Side-chain swaps in a minibinder against a HutD-family protein

The binder covers a largely hydrophobic surface of its target, a HutD-family protein from Bacteroidota, formed by an exposed strand edge and the strands and loops beside it. All structures here are models, and every effect on binding comes from calculation rather than experiment.

Target sequence: MKTHILTPQNFQTSQWSGGTTTQLYISPEGATLANRDFKLRISIAKVETSESSFTSLPGVNRKLMILEGEITITHEGHYSKHLKPFDVDTFKGDWKTNSKGTCTDFNVMTTGEQQNEMYYLAMGAAMNYKLKPKSTCKDLFIYATSGNCTLRMLGENHFFHKGDLMVIEDFTIPSISISSPKAFGIVVLEV

Starting binder: MSDKEYELEEVIKLARKLYKKFRDSSKSDDSAEANVEYNKETNTIYIQFRSKNLIIAELYKLK

Co-folded model of the target and the binder:
């Protein structure tokens, strides 16, 4: 089991015509969105324009969680859906997709037949909350949207702040312990 | 760590507020679960509401 924390100093933010996108994680090392040679890409977008068109990404599966704001996402020929904070939409990268509204969103892109599950945890102060990923979880990602947390795994404490991404590769334990002196919020992604 | 300790009746009122926060934050047609656990060693009540995409939880130390 390999554990490391990525911080804002590790992230790169790009500007586009309607907002910004910050890449938090990409695997394998050296992969890029442009080459589409990744297995997993995690990003946060700040959408500052009221209407957006999504770039077509053939072969890419997407999950999008709203963190702030709200949008109506439309997939032509499929469906249209109103998304509020912590709602998740799952769709194909080659769908013709656009949205109305502004938001901050958490994006997960995968290629191949990878399964994943994403959810949000909002909790008050805790001394020993047990987070229990599914037994099929191979890699665990935890992003702090608010508050600061201590994660305890295998007798070691990992302190991690708002804006950090905890990366746990080859996840092999039944649970992790989370403590925080204040209310906190995290995105949890099980791959 | 919070110093605050609660009377049980306070926890009941807070649980109702937590439920409302959960309901307002989740879609009405999602399946949902509620869990309540008491830990005798720490004298704490854990309350959780969970849907597919959202978990809202609190931990209260009792007086």
């Amino acid at each position: 089991m390999k554990t490391h924390i990525l911080t804002p100093q590790n992230f790169q933010t790009s500007q586009w015509s309607g907002g910004t996108t910050t890449q938090l994680y990409i695997s394998p090392e050296g992969a890029t969105l442009a080459n589409r040679d990744f297995k997993l890409r995690i990003s946060i977008a700040k959408v500052e324009t009221s209407e957006s068109s999504f770039t077509s990404l053939p072969g890419v599966n997407r999950k999008l969680m709203i963190l702030e704001g709200e949008i109506t996402i439309t997939h032509e020929g499929h469906y249209s859906k109103h998304l509020k904070p912590f709602d998740v939409d799952t769709f194909k990268g080659d769908w013709k997709t656009n949205s109305k509204g502004t938001c901050t969103d958490f994006n997960v892109m995968t290629t191949g037949e990878q399964q994943n599950e994403m959810y949000y945890l909002a909790m008050g102060a805790a001394m020993n909350y047990k987070l229990k990923p599914k037994s099929t979880c191979k890699d665990l990602f935890i992003y702090a949207t608010s508050g600061n947390c201590t994660l305890r795994m295998l007798g070691e404490n990992h302190f991690f702040h708002k804006g950090d991404l905890m990366v746990i590769e080859d996840f092999t334990i039944p649970s992790i312990s989370i403590s925080s002196p204040k209310a906190f919020g995290i995105v949890v992604l099980e791959v | 760590m919070s110093d605050k300790e609660y009377e049980l009746e306070e926890v009941i009122k807070l649980a109702r507020k937590l439920y409302k926060k959960f309901r307002d934050s989740s879609k009405s047609d999602d399946s949902a679960e509620a869990n309540v656990e008491y830990n005798k060693e720490t004298n704490t009540i854990y309350i959780q509401f969970r849907s597919k995409n959202l978990i809202i939880a609190e931990l209260y130390k009792l007086k």

The binder's third strand pairs with the target's exposed strand through backbone hydrogen bonds, from binder N53, I55 and A57 to target Y120, A122 and G124. Binder L54 rests against target F86 and Y120, while binder I55 points the other way, toward target Y119 and L121. Every swap below is in the binder, and each mutant is compared with the parent sequence, the best design up to that point.

1. K27L/E58D leaves predicted binding about the same. Binder K27, in a loop, lies against target D87 but also near the like charge of target K81, and leucine gives up both contacts. On the third strand, the shorter D58 hydrogen-bonds to the backbone of target G124, which E58 only grazed. Gains and losses may cancel, and the parent sequence stays.

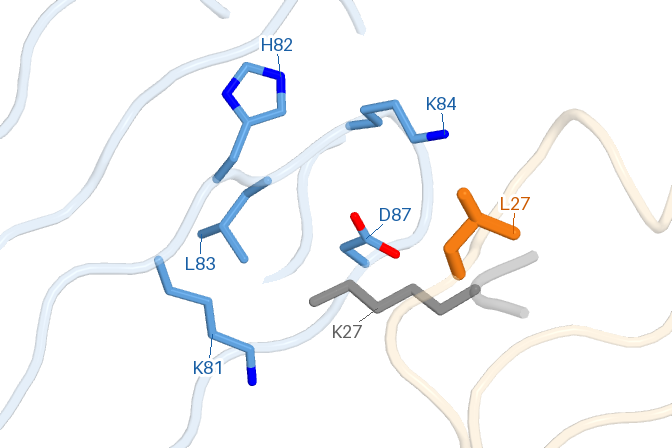
K27L near target K81 and D87, with the old side chain in gray, the new one in orange and target residues in blue. Throughout, dashed lines are the polar contacts of just the one model drawn; only those that persist from model to model count as bonds in the text.

2. N53W/I56L is strongly disfavored by the calculation, which finds no reliable binding mode. Binder N53 sits in the loop entering the third strand, touching target V88 and bonding to the backbone of Y120, whereas I56 only brushes target A122. A bulky indole could disturb the start of the strand pairing, though the two swaps cannot be separated.

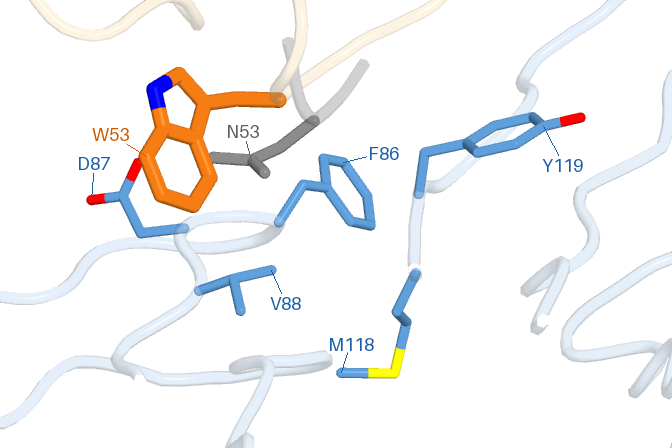
N53W laid onto the parent's pose, near target F86, V88 and Y119.

3. M1Q/I55M is predicted to bind worse. Glutamine loses the contact between the binder's first residue and target M127. M55 keeps the backbone bonds and still meets target Y119 and L121, but a flexible methionine may support the strand less well than a beta-branched isoleucine. Elsewhere, binder R50 reaches target Y119 and binder K27 leaves the interface, so the cause is uncertain.

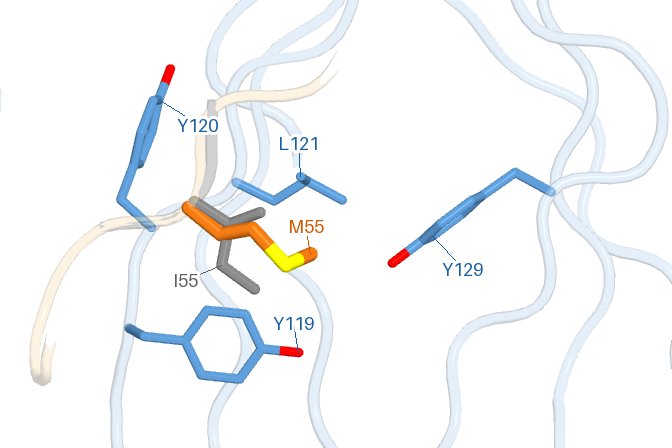
I55M beside target Y119, L121 and Y129.

4. With N53Y/L54I, predicted binding is far weaker, and the binder cannot be placed with confidence. An aromatic ring again replaces the small amide beside target V88. Isoleucine also moves the side-chain branch closer to the backbone, which may spoil the fit that leucine has with target F86 and Y120.

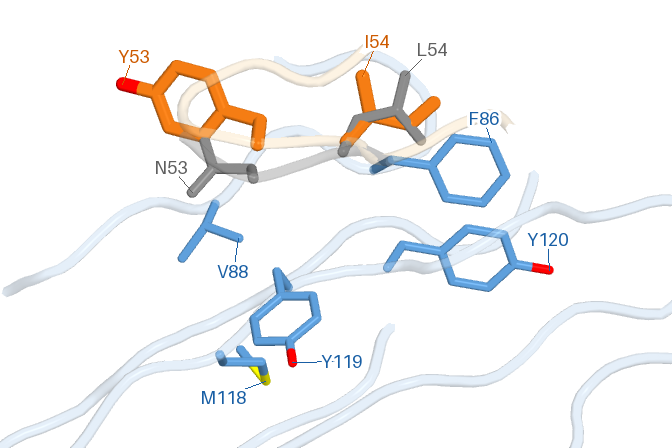
N53Y/L54I overlaid on the parent's pose, near target F86, V88 and Y120.

5. K27P/N53R weakens the modelled interaction. R53 preserves the contact with target V88 and the backbone bond to Y120, while P27 moves clear of target K81 and only skims D87. At the far end, binder Y46 leaves target M123 and Y129 for M127, which binder A57 now touches and M1 no longer does. These shifts offer no clear reason for the loss.

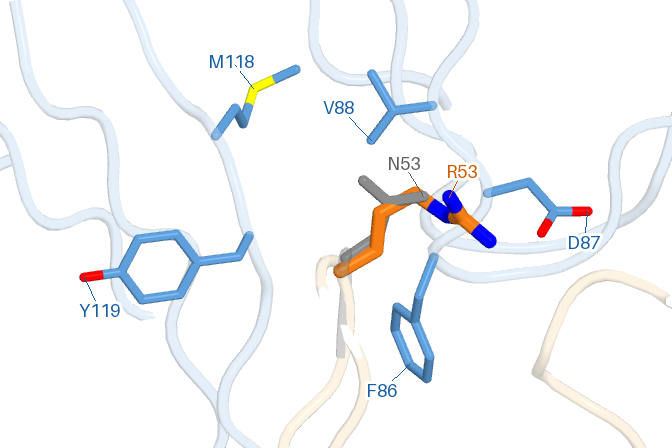
N53R beside target F86, D87 and V88.

6. K27L/I56V makes no appreciable difference to predicted binding. Leucine again withdraws from target K81 and D87, and V56 brushes target A122 just as isoleucine did. Both positions seem to have some latitude, and the starting design remains the parent sequence.

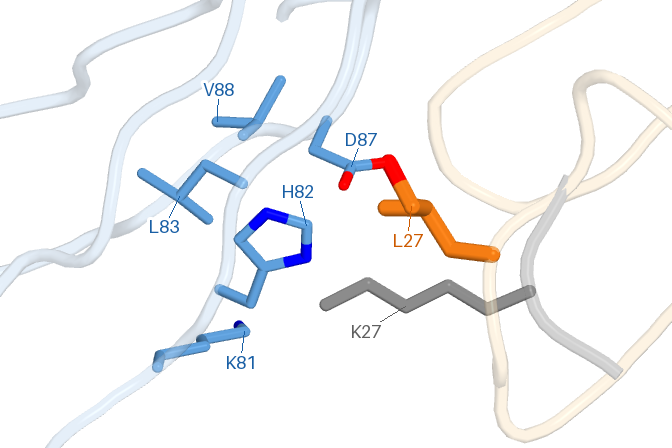
K27L near target K81, L83 and D87.

7. K27P/K61R is favored by the calculation and becomes the parent sequence. Neither lysine nor arginine at 61 holds a lasting target contact. P27 removes the like-charge pairing with target K81 and may stiffen its loop, something the leucine mutants would not do. Binder Y46 and M1 shift as in mutant 5, while binder I55 gains target M123 and I56 settles against A122. Since both mutants carry P27, their opposite outcomes suggest that R53 hurts, R61 helps, or both.

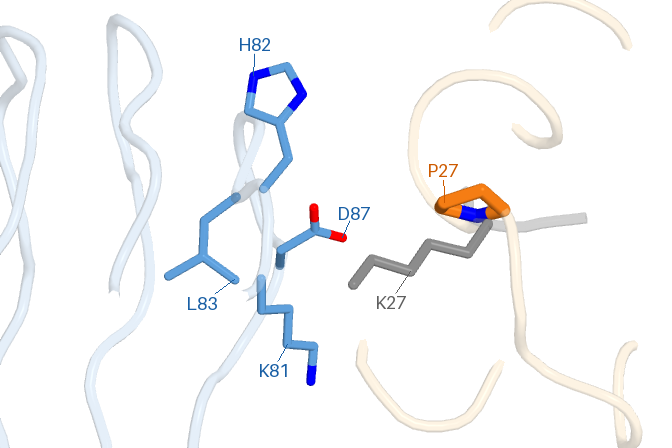
K27P near target K81, H82 and D87.

8. I55L/A57P is predicted to bind far worse, with no dependable model of the complex. Both positions bond to the target's backbone, and binder A57 also touches target M123 and M127. Proline has no amide hydrogen to donate and distorts strands, so it probably breaks the pairing at target A122 and G124. Any effect of L55 is hidden.

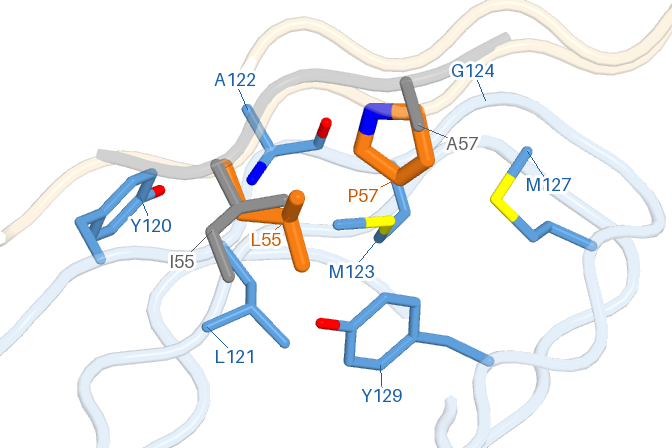
I55L/A57P placed on the parent's pose, along target L121, A122, M123 and G124.

9. The modelled interaction gets weaker with A57G/L59V. Glycine keeps the backbone bonds to target A122 and G124 but loses alanine's contacts with M123 and M127. V59 exchanges a light touch on target M127 for equally light ones on M123 and A125, and nearby contacts rearrange. Losing the methyl group and loosening the strand could explain the decline, though valine may contribute.

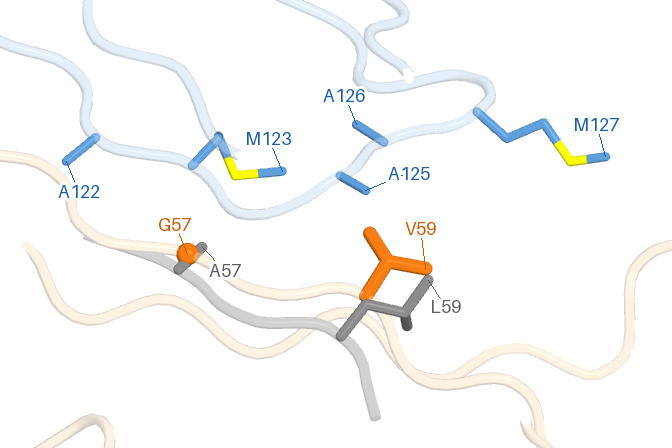
A57G/L59V beside target A122, M123, A125 and M127.

10. Q48L/E58Y makes predicted binding much weaker. L48, on the second strand, only grazes target Y129, as glutamine did. Y58 keeps a faint contact with target M127 but loses those with G124 and A125, and binder I55 shifts from target M123 to Y119. Both swaps make polar positions more hydrophobic, yet such modest contact changes do not explain so large a drop.

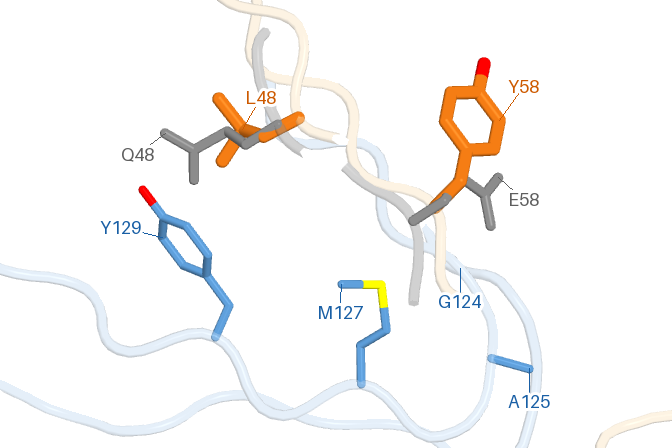
Q48L/E58Y near target G124, A125, M127 and Y129.

11. The calculation strongly disfavors L54F/I55W and yields no trustworthy placement of the binder. In the parent sequence, L54 meets target F86 and Y120, and I55 meets L121 and M123. Large rings on both faces of the binder's strand may keep it too far from the target to form its backbone bonds.

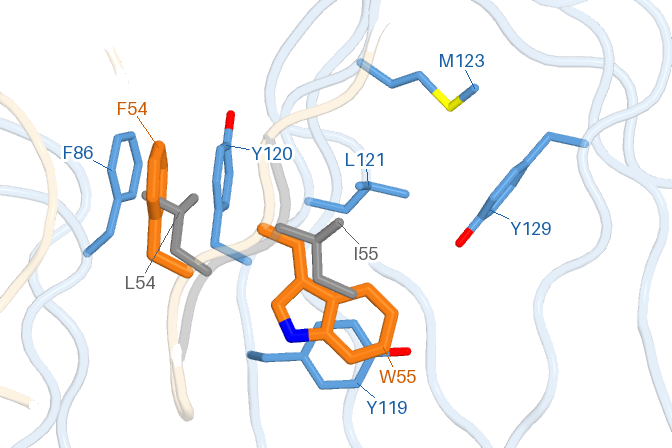
L54F/I55W among target F86, Y119, Y120 and L121.

12. R50M/L54S is also predicted to bind far worse, and its position on the target is unresolved. Binder R50, on the second strand, has only a glancing contact with target Y129. The likelier cause is S54, since a small polar side chain cannot cover the rings of target F86 and Y120 as leucine does.

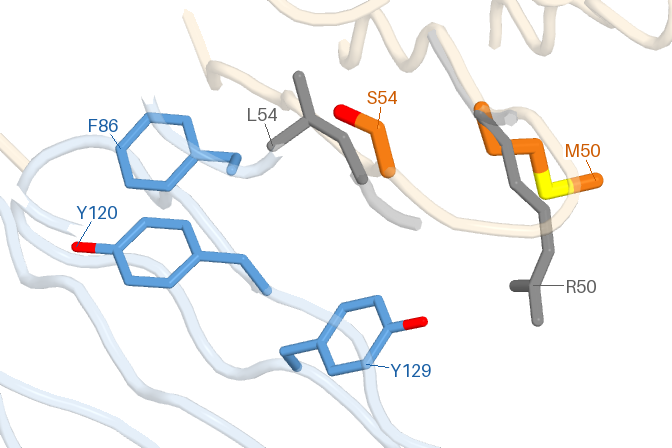
R50M/L54S superimposed on the parent's pose, near target F86, Y120 and Y129.

13. Y46F/I56M strengthens the modelled interaction, and both swaps are carried forward. Without its hydroxyl, the ring at 46 on the second strand moves from target M127 to Y129, and binder Q48 gains a hydrogen bond to that same tyrosine. M56 touches target A122 more lightly than isoleucine did, binder I55 trades target M123 for Y119, and A57 loses M127. A better fit around target Y129 is a plausible explanation, although neither swap is tested alone.

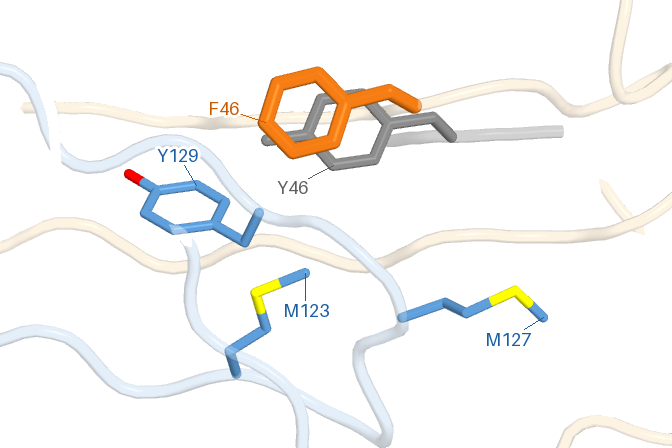
Y46F beside target M123, M127 and Y129.

14. L54F/R61Y is predicted to bind worse. F54 keeps target F86 and Y120 and adds A122, while Y61 lies against target M127, which arginine only brushed. More contact does not guarantee a better fit, and these contacts leave the loss unexplained. Because F54 can be accommodated here, W55 looks the more likely cause of the lost binding mode in mutant 11.

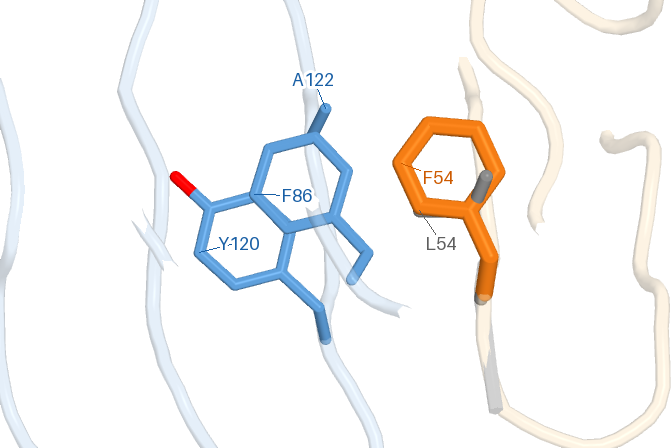
L54F against target F86, Y120 and A122.

15. Predicted binding is stronger with S26I/S31K, which becomes the parent sequence. Both positions lie in the loop after the binder's first helix, where neither serine has a persistent target contact. I26 now just reaches target K84, and K31 stays clear of the target. So little new contact hardly accounts for the gain, which might come from a change in the loop's shape.

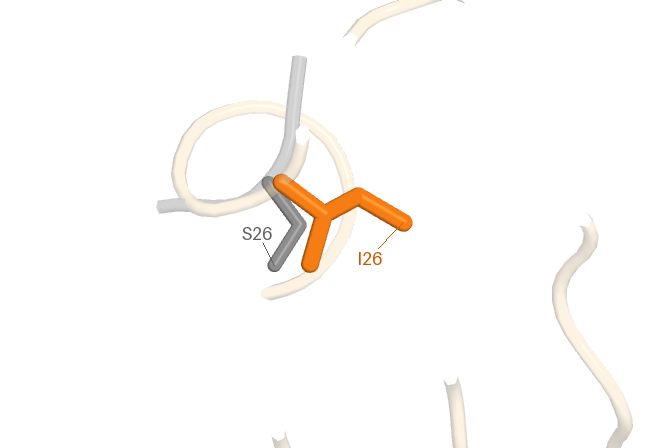
S26I, with no target residue near enough to be drawn.

16. S25A/D29G leaves the modelled interaction essentially unchanged and is not kept. At the end of the first helix, binder S25 lightly touches target K84, P85 and D87, whereas A25 makes a backbone hydrogen bond to K84. Loop position 29 stays off the target with either residue. The new bond brings no net benefit in this pair.

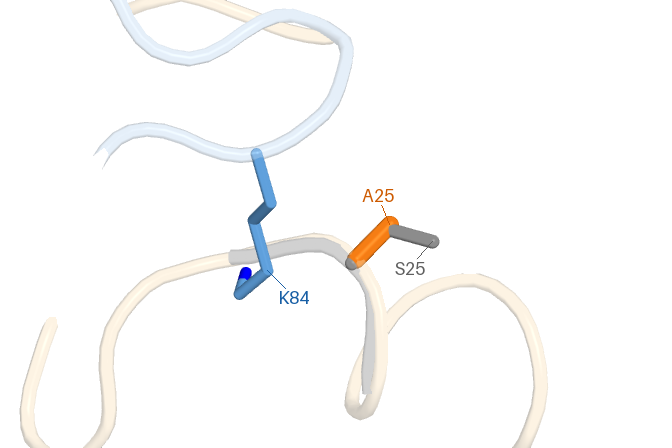
S25A next to target K84.

17. I26E/N53R is strongly disfavored by the calculation. E26 loses the light contact with target K84. R53 keeps its backbone bond to target Y120 but leaves V88, forming a salt bridge with D87 and a hydrogen bond to the backbone of F86. These look attractive, but exposed polar contacts must compete with water and may repay little. Both mutants carrying R53 fall behind their parents, although undoing I26 could matter here too.

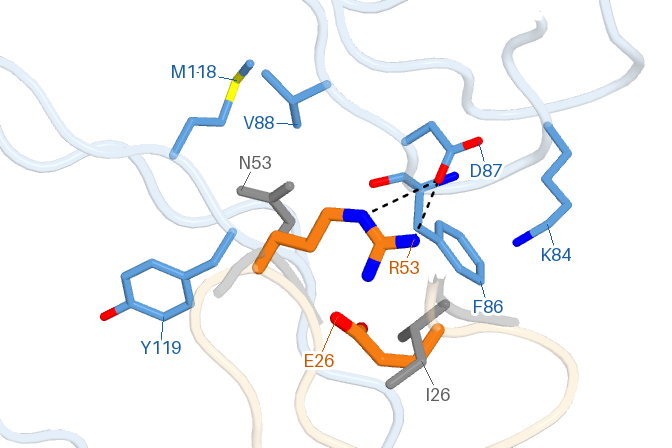
I26E/N53R near target K84, F86, D87 and V88.

18. N53D/L54M is predicted to bind far worse, and no convincing complex emerges. Aspartate is about the size of asparagine but would put a negative charge beside target V88 and not far from D87. Methionine replaces the branched leucine on target F86 and Y120 with a more flexible chain. Either could unsettle this end of the strand.

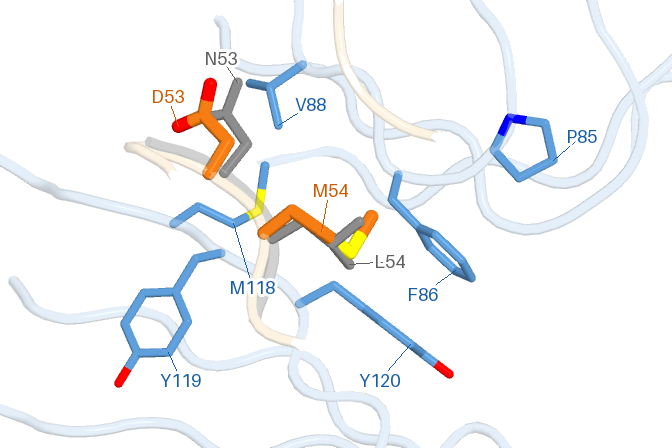
N53D/L54M mapped onto the parent's pose, near target F86, V88 and Y120.

The best design overall is mutant 15, which carries S26I/K27P/S31K/Y46F/I56M/K61R. It is predicted to bind far better than the starting binder, and its interface is modelled with confidence.

Final binder: MSDKEYELEEVIKLARKLYKKFRDSIPSDDKAEANVEYNKETNTIFIQFRSKNLIMAELYRLK

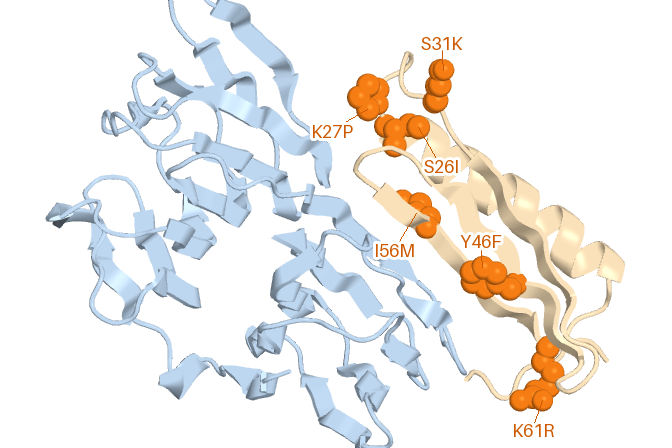
The final complex, with the target in pale blue, the binder in pale orange and the side chains that differ from the start as orange spheres.

For this target, the predictions favor a binder that extends the sheet, with N53, I55 and A57 making backbone bonds to target Y120, A122 and G124. They favor a small neutral amide at 53 beside target V88, leucine at 54 on F86 and Y120, a beta-branched hydrophobe at 55 on Y119 and L121, and alanine at 57 against M123. Every mutant that alters one of these positions fares worse, though always with a second swap present.

Beside this strand, the best model has binder F46 against target M123 and Y129, with Q48 hydrogen-bonded to Y129. At the rim, binder T42 touches target M127, M1 pairs with the backbone of target S180, and D24 makes a backbone hydrogen bond to target K84. The improvements come in the binder loop holding 26, 27 and 31, at the ring at 46, and at the lightly engaged positions 56 and 61.

The calculations argue against aromatic or charged residues at 53, small polar ones at 54, bulky rings at 55, and proline or glycine at 57. They also caution against trusting an added hydrogen bond, salt bridge or hydrophobic contact, since each appears in a mutant with no gain in predicted binding.